User: The target is an FAD-binding FR-type domain-containing protein from Actinomycetes.

Target sequence: MPLAAVPEELLHAVVARERVTPVITELTLEPLGATLEYLPGQYVLVCDEDYRVPVRSYSLASAPEPGGRLTLLVTRVEGGATSVWLADEVSTGDRVLVSGPYGTFVANTEAGRPVLCLAGGSGLAPVRALAQDAVRRGVPDPFTVFFSGRTEQDLIDQETFRDWGREHPRFRYLRTLTGAAGPAPLGRVGTVLPELVDDLSEHEIFIAGAPGFVAAGVRVARDLGCRPGRLHTEEFYAEPQPWGTEMSGE

Starting nanobody, numbered sequentially rather than by an antibody scheme: QVQLVESGGGLVQPGGSLRLSCAASGFPIIEYAMGWFRQDPGKEREFVAALRPIGTKTAYADSVKGRFTISRDNAKNTLYLQMNNPKPEDTAVYYCARAETGKNVKSIEEYDYWGQGTQVTVSS

The predicted pose of the binder on its target:
Amino acid sequence: MPLAAVPEELLHAVVARERVTPVITELTLEPLGATLEYLPGQYVLVCDEDYRVPVRSYSLASAPEPGGRLTLLVTRVEGGATSVWLADEVSTGDRVLVSGPYGTFVANTEAGRPVLCLAGGSGLAPVRALAQDAVRRGVPDPFTVFFSGRTEQDLIDQETFRDWGREHPRFRYLRTLTGAAGPAPLGRVGTVLPELVDDLSEHEIFIAGAPGFVAAGVRVARDLGCRPGRLHTEEFYAEPQPWGTEMSGE
Amino acid sequence: QVQLVESGGGLVQPGGSLRLSCAASGFPIIEYAMGWFRQDPGKEREFVAALRPIGTKTAYADSVKGRFTISRDNAKNTLYLQMNNPKPEDTAVYYCARAETGKNVKSIEEYDYWGQGTQVTVSS
């Protein structure tokens, strides 16, 4: 695996913006000059070219593509200036400053281990990039995507993952819904995953999502025997809330 | 909850070295401008060094250029100040601070969260 490149700061233009769930927007960026070199699972820092919005990090949601286009999955957070800008306000042609690549959420493709990815919300972004790369390589080792959403409409790319499962015997798509009625399985990752996977002692594990999702994923992965050195996490922080954000769940 | 906790202060001889650490929790430091400030008793805090997430990466007070180095470890969510060749006038309480933007990193008003400080004493 090559060493991480020195991060670059590269100007991009928005070429597509599409709401893909009630709260997630898919943003496609085209380089205006040099292309960003990165490994699947890495992330970038983003702001406007005038530094008016706070810098925020976004995992790249696709494996590297010819032409250097980048894809982001942006969760819109109320009161979050950068997420609101990217989700609601940018138009085709608007410029976005991108710094990267960053992160060590990358697969060791030479190890030959089965891979389990747990994704919640926009944490799907780095998982989708890892999965797409594995599919492009012919899925040489078992590769499982477990995607948790609140409701059916929050689960983007389901048909793509199902198609990959049909095309590749070692590719497996699993899902859970935490909040609404719909097809099974229902529940949180901590209760649903043990019913679908029974042993993780040989796996490389990737967990991406909000801090609570990551914490629950780590706990259940450890309970299923995962090794600490093979557990990779990436947390997506909510932007600061107004005063009085309570710590519910005493 | 945002917290900044400095450590690594202490007594150091002139010409020696000391590394200060600032462990951050509740936010990822890679997204923020981060700074070190210092304060003598009875004086105002003064800028020492800052690190930006994008753009011109580092800024230093003239009095520490070439001797101090600011850096960070994103995996540990920790900011550092490497203090080489410290002088008696570097004696102060050193504070770690966070700013939402990197526009005016030398301006104390840009920083919204502060650590408790760590004492550095350079023997005379």

Expert: All structures here, and every verdict on whether binding rises, falls or holds, are computed rather than measured.

User: The first mutant pairs I30S in CDR1 with I54S in CDR2. I30 rests on target Y43, L45 and Y102, and I54 on target E9, L45, Y51, V55, L97 and S99. What happens?

Expert: Computed binding goes down sharply, and no reliable pose emerges. Two small polar serines probably cannot cover this largely hydrophobic surface, though the pair hides each swap's share.

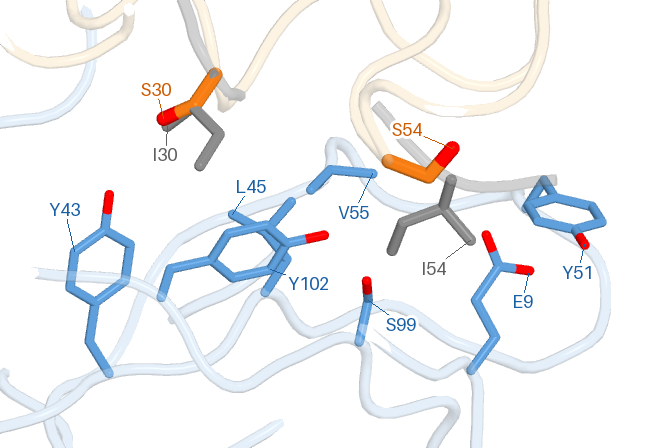
I30S and I54S overlaid on the earlier pose near target L45, V55 and Y102, with old side chains gray, new ones orange and target residues blue. Throughout, dashed lines are the polar contacts of just the one model drawn; the text counts only contacts that most of the models share.

User: What about E31D with P53M? In CDR1, E31 forms a salt bridge with target R56 and hydrogen bonds to S57. In CDR2, P53 touches target V55.

Expert: Computed binding again goes far down, with no dependable placement of the nanobody. Aspartate may be too short to reach those partners, or the loop may need proline's rigidity.

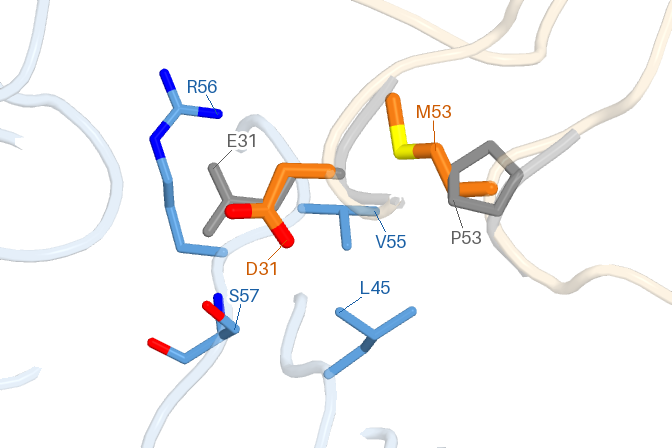
E31D and P53M overlaid on the earlier pose, beside target V55, R56 and S57.

User: And G55D in CDR2? The glycine's backbone hydrogen bonds to target E9.

Expert: Computed binding goes down. The aspartate sits against E9, the pose shifts, and binder I54 loses its E9 contact. Repulsion between the two negative charges is the likely cause.

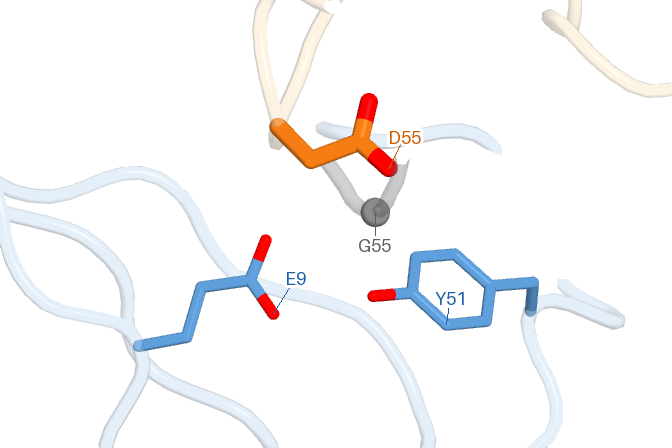
G55D with target E9 and Y51.

User: K57, also in CDR2, has a salt bridge with target E9. How does K57Y fare?

Expert: Down goes computed binding. Tyrosine finds no lasting contact, so the mutant apparently gives up a charge pair for nothing. The starting design remains the running best.

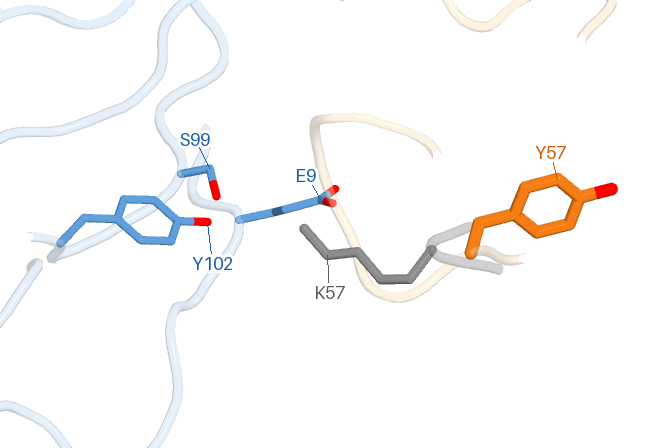
K57Y near target E9, S99 and Y102.

User: In CDR3, E100 lies against target P54 and forms a salt bridge with R56. What does E100M do?

Expert: Computed binding goes up, making this the running best. Methionine keeps the P54 contact and the pose shifts. Binder E31 loses its own bridge to R56 but gains target L45 and V55, binder R52 meets target Y51, and I30 leaves target Y43. A nonpolar neighbor may suit the proline better, and the new packing seems to outweigh both lost bridges.

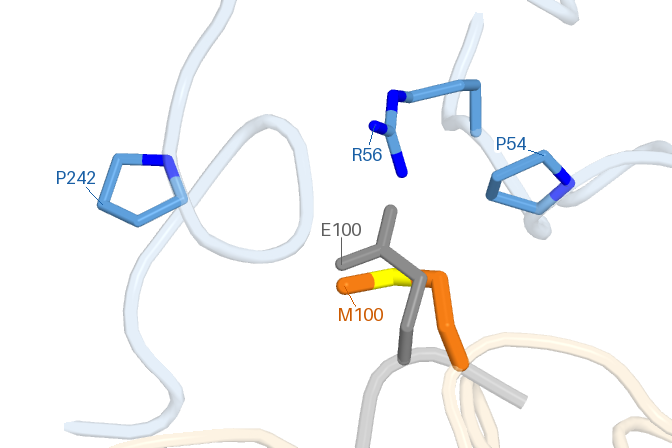
E100M with target P54 and R56.

User: With M100 in place, I54 touches target L45, V55, L97 and S99. What about I54H?

Expert: Computed binding goes down a long way. The nanobody adopts a different pose, where histidine touches only target E9. A flat, polar ring is probably a poor match for those aliphatic side chains.

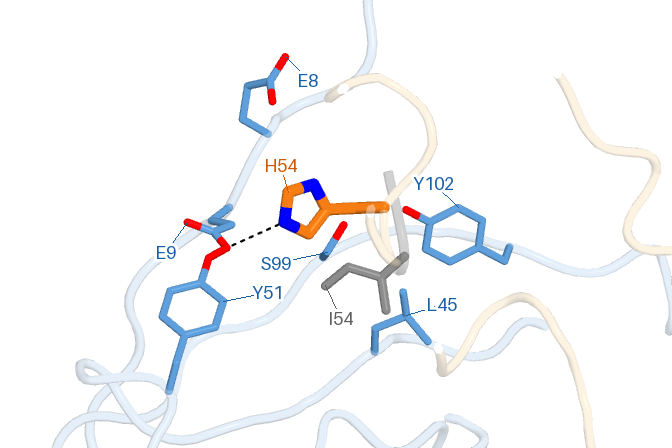
I54H with the old binder overlaid on the new pose, near target E9, L45 and S99.

User: And I54S alone, replacing that same isoleucine?

Expert: Here too, computed binding goes steeply down. The new residue's backbone hydrogen bonds to target Y102, and in the shifted pose E31 returns to R56 and S57, abandoning L45 and V55. Binder R52 also loses target Y51. The extra hydrogen bonds apparently cannot replace hydrophobic packing.

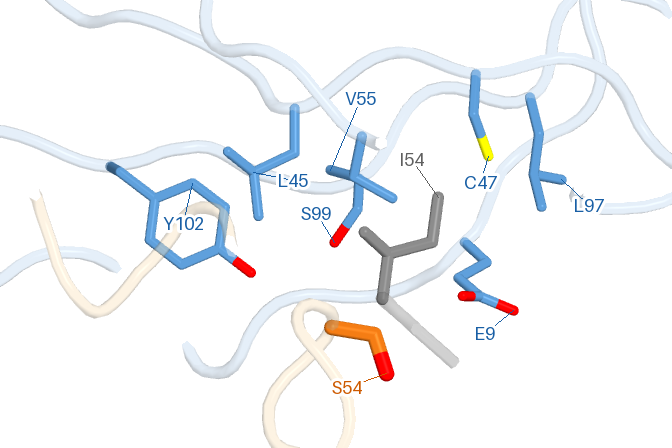
I54S with target L45, V55, L97 and Y102.

User: K103 in CDR3 makes a backbone-to-backbone hydrogen bond with target Y51. What comes of K103D?

Expert: Computed binding goes up, and D103 joins M100 in the running best. The backbone bond survives, and aspartate adds contacts with target Y51 and R52. A negative charge plausibly suits that arginine better than lysine does, although no salt bridge is predicted.

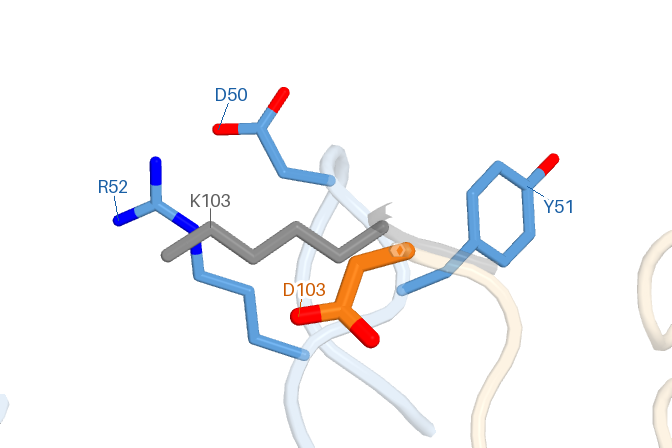
K103D beside target D50, Y51 and R52.

User: Its neighbor G102 also bonds backbone to backbone with target Y51. What about G102W?

Expert: The mutant sends computed binding far down and yields no trustworthy pose. With the two backbones so close, there may be no room for tryptophan.

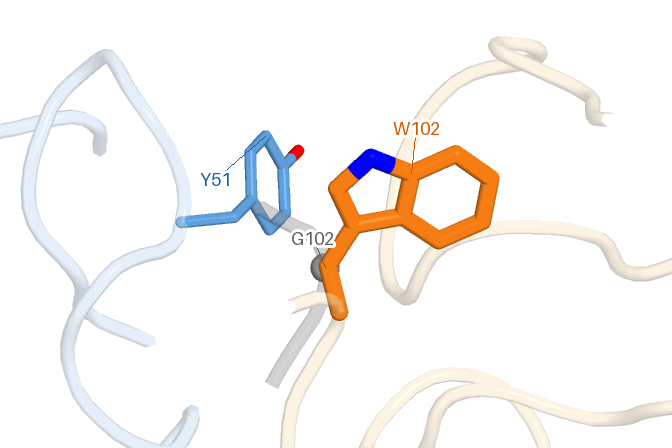
G102W with target Y51.

User: Y113 in CDR3 has no consistent contact with the target. Does Y113L matter?

Expert: Computed binding stays about level. Leucine makes no stable contact either, suggesting this position contributes little. The running best keeps Y113.

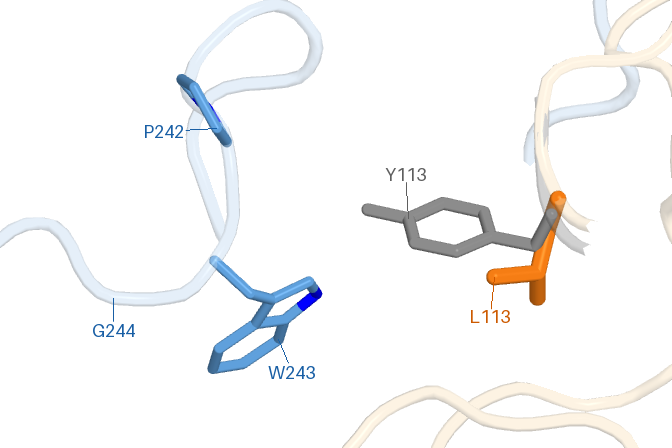
Y113L with target P242, W243 and G244.

User: Binder R52 in CDR2 leans on target Y51. How about R52K?

Expert: Computed binding is essentially unchanged. Lysine also leans on Y51, so either long, positive side chain seems to serve. The arginine stays.

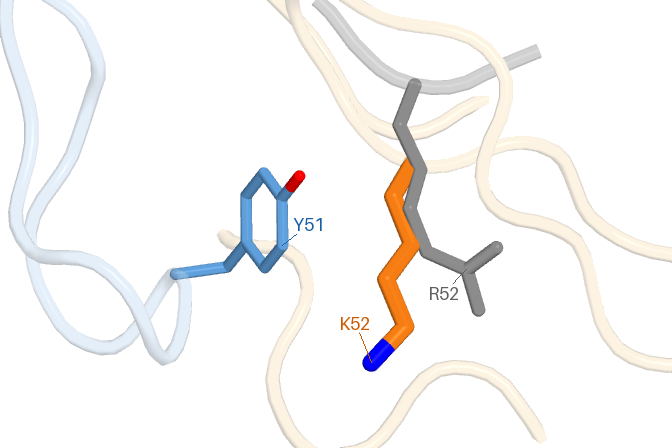
R52K beside target Y51.

User: Suppose I54A comes with Y113N. In the running best, I54 touches target E9, V55 and S99, while Y113 has no steady partner.

Expert: Computed binding goes down heavily. The pose is different, alanine only grazes target L45, and N113 holds no contact. Lost bulk at 54 is the likelier cause, given the serine result, but this mutant does not isolate it.

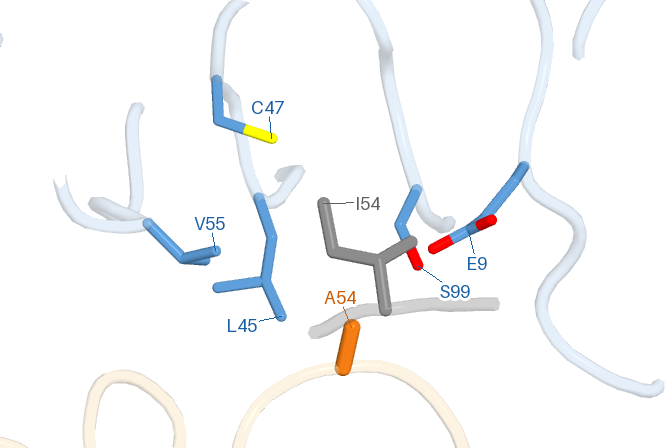
I54A with target E9, L45, V55 and S99.

User: What about E31M with I54L? E31 now rests on target L45 and V55, and I54 still on E9, V55 and S99.

Expert: Computed binding goes up, and both swaps enter the running best. In a shifted pose, M31 keeps L45 and V55 and adds R56, while L54 keeps isoleucine's partners and adds L45. Two nonpolar side chains plausibly cover this patch more fully, though neither can be credited separately.

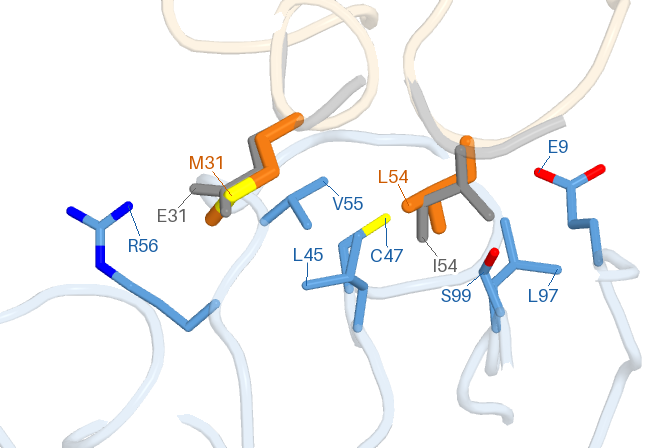
E31M and I54L with target E9, L45, V55, R56 and S99.

User: Y32 in CDR1 starts out hydrogen bonded to target R56, but by now has no regular contact. What does Y32P do?

Expert: Computed binding holds roughly steady. Proline touches target W243 and binder P28 reaches G244, but I30 loses L45 and M31 loses R56. Gains and losses may cancel, and Y32 is retained.

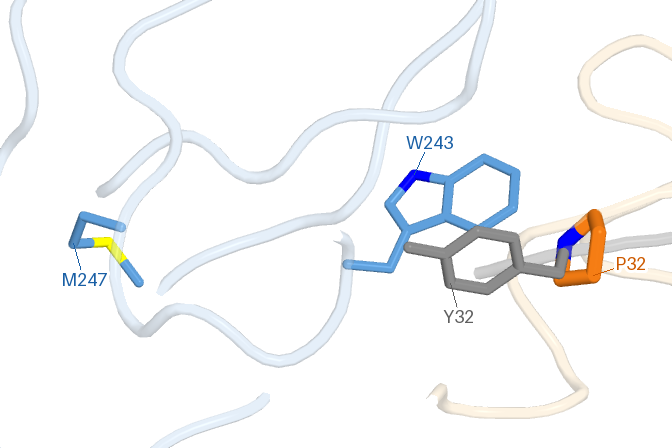
Y32P near target W243 and M247.

User: And G102Y, replacing the glycine whose backbone pairs with target Y51?

Expert: Computed binding goes down substantially. Tyrosine touches target Y51, P54 and V55 and hydrogen bonds to V55's backbone, but the backbone pairing with Y51 disappears. As the pose shifts, L54 loses target E9, M100 loses P54, and T101 loses R52. Like tryptophan, tyrosine seems too bulky for this close approach.

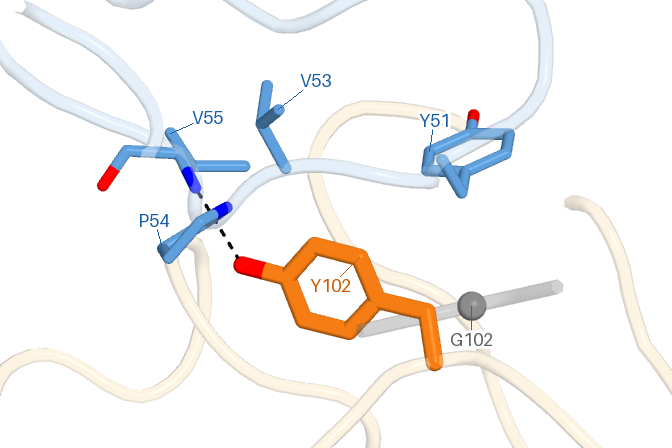
G102Y with target Y51, V53, P54 and V55.

User: Which design is best overall?

Expert: The one carrying E31M, I54L, E100M and K103D. Its computed binding is far above the start's, and its interface is predicted with confidence.

Final sequence: QVQLVESGGGLVQPGGSLRLSCAASGFPIIMYAMGWFRQDPGKEREFVAALRPLGTKTAYADSVKGRFTISRDNAKNTLYLQMNNPKPEDTAVYYCARAMTGDNVKSIEEYDYWGQGTQVTVSS

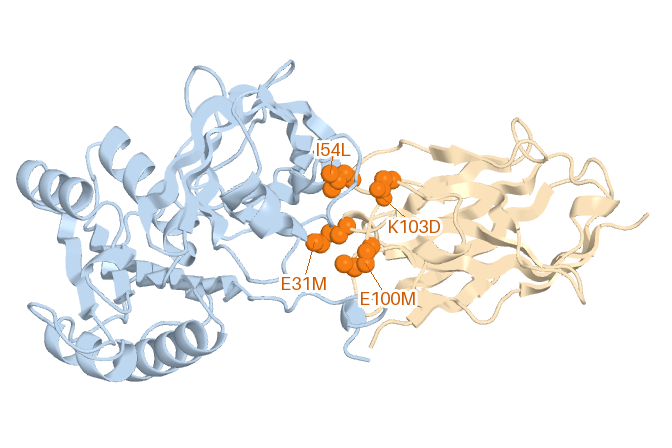
The final complex, with the target pale blue, the binder pale orange and side chains that differ from the start as orange spheres.

User: What does this target want from a binder?

Expert: The predictions favor nonpolar coverage of target L45 and V55, supplied by binder I30, M31, P53 and L54. Position 54 does best with a branched aliphatic side chain, leucine or isoleucine.

They also favor a CDR3 lying close along the target loop from Y51 to P54. That means methionine at 100 against P54, T101 alongside, glycine at 102, and aspartate at 103 beside target R52, with the backbones of 102 and 103 bonded to Y51. Binder position 52 meets that tyrosine with either arginine or lysine. At 57, lysine is preferred to tyrosine, though in the final model it touches Y51 rather than bridging to E9.

The predictions argue against small or polar residues at 54, large aromatics at 102, and a negative charge at 55 next to target E9. Positions 32 and 113 look more forgiving, and the starting salt bridges to target R56 appear dispensable when nonpolar packing takes their place.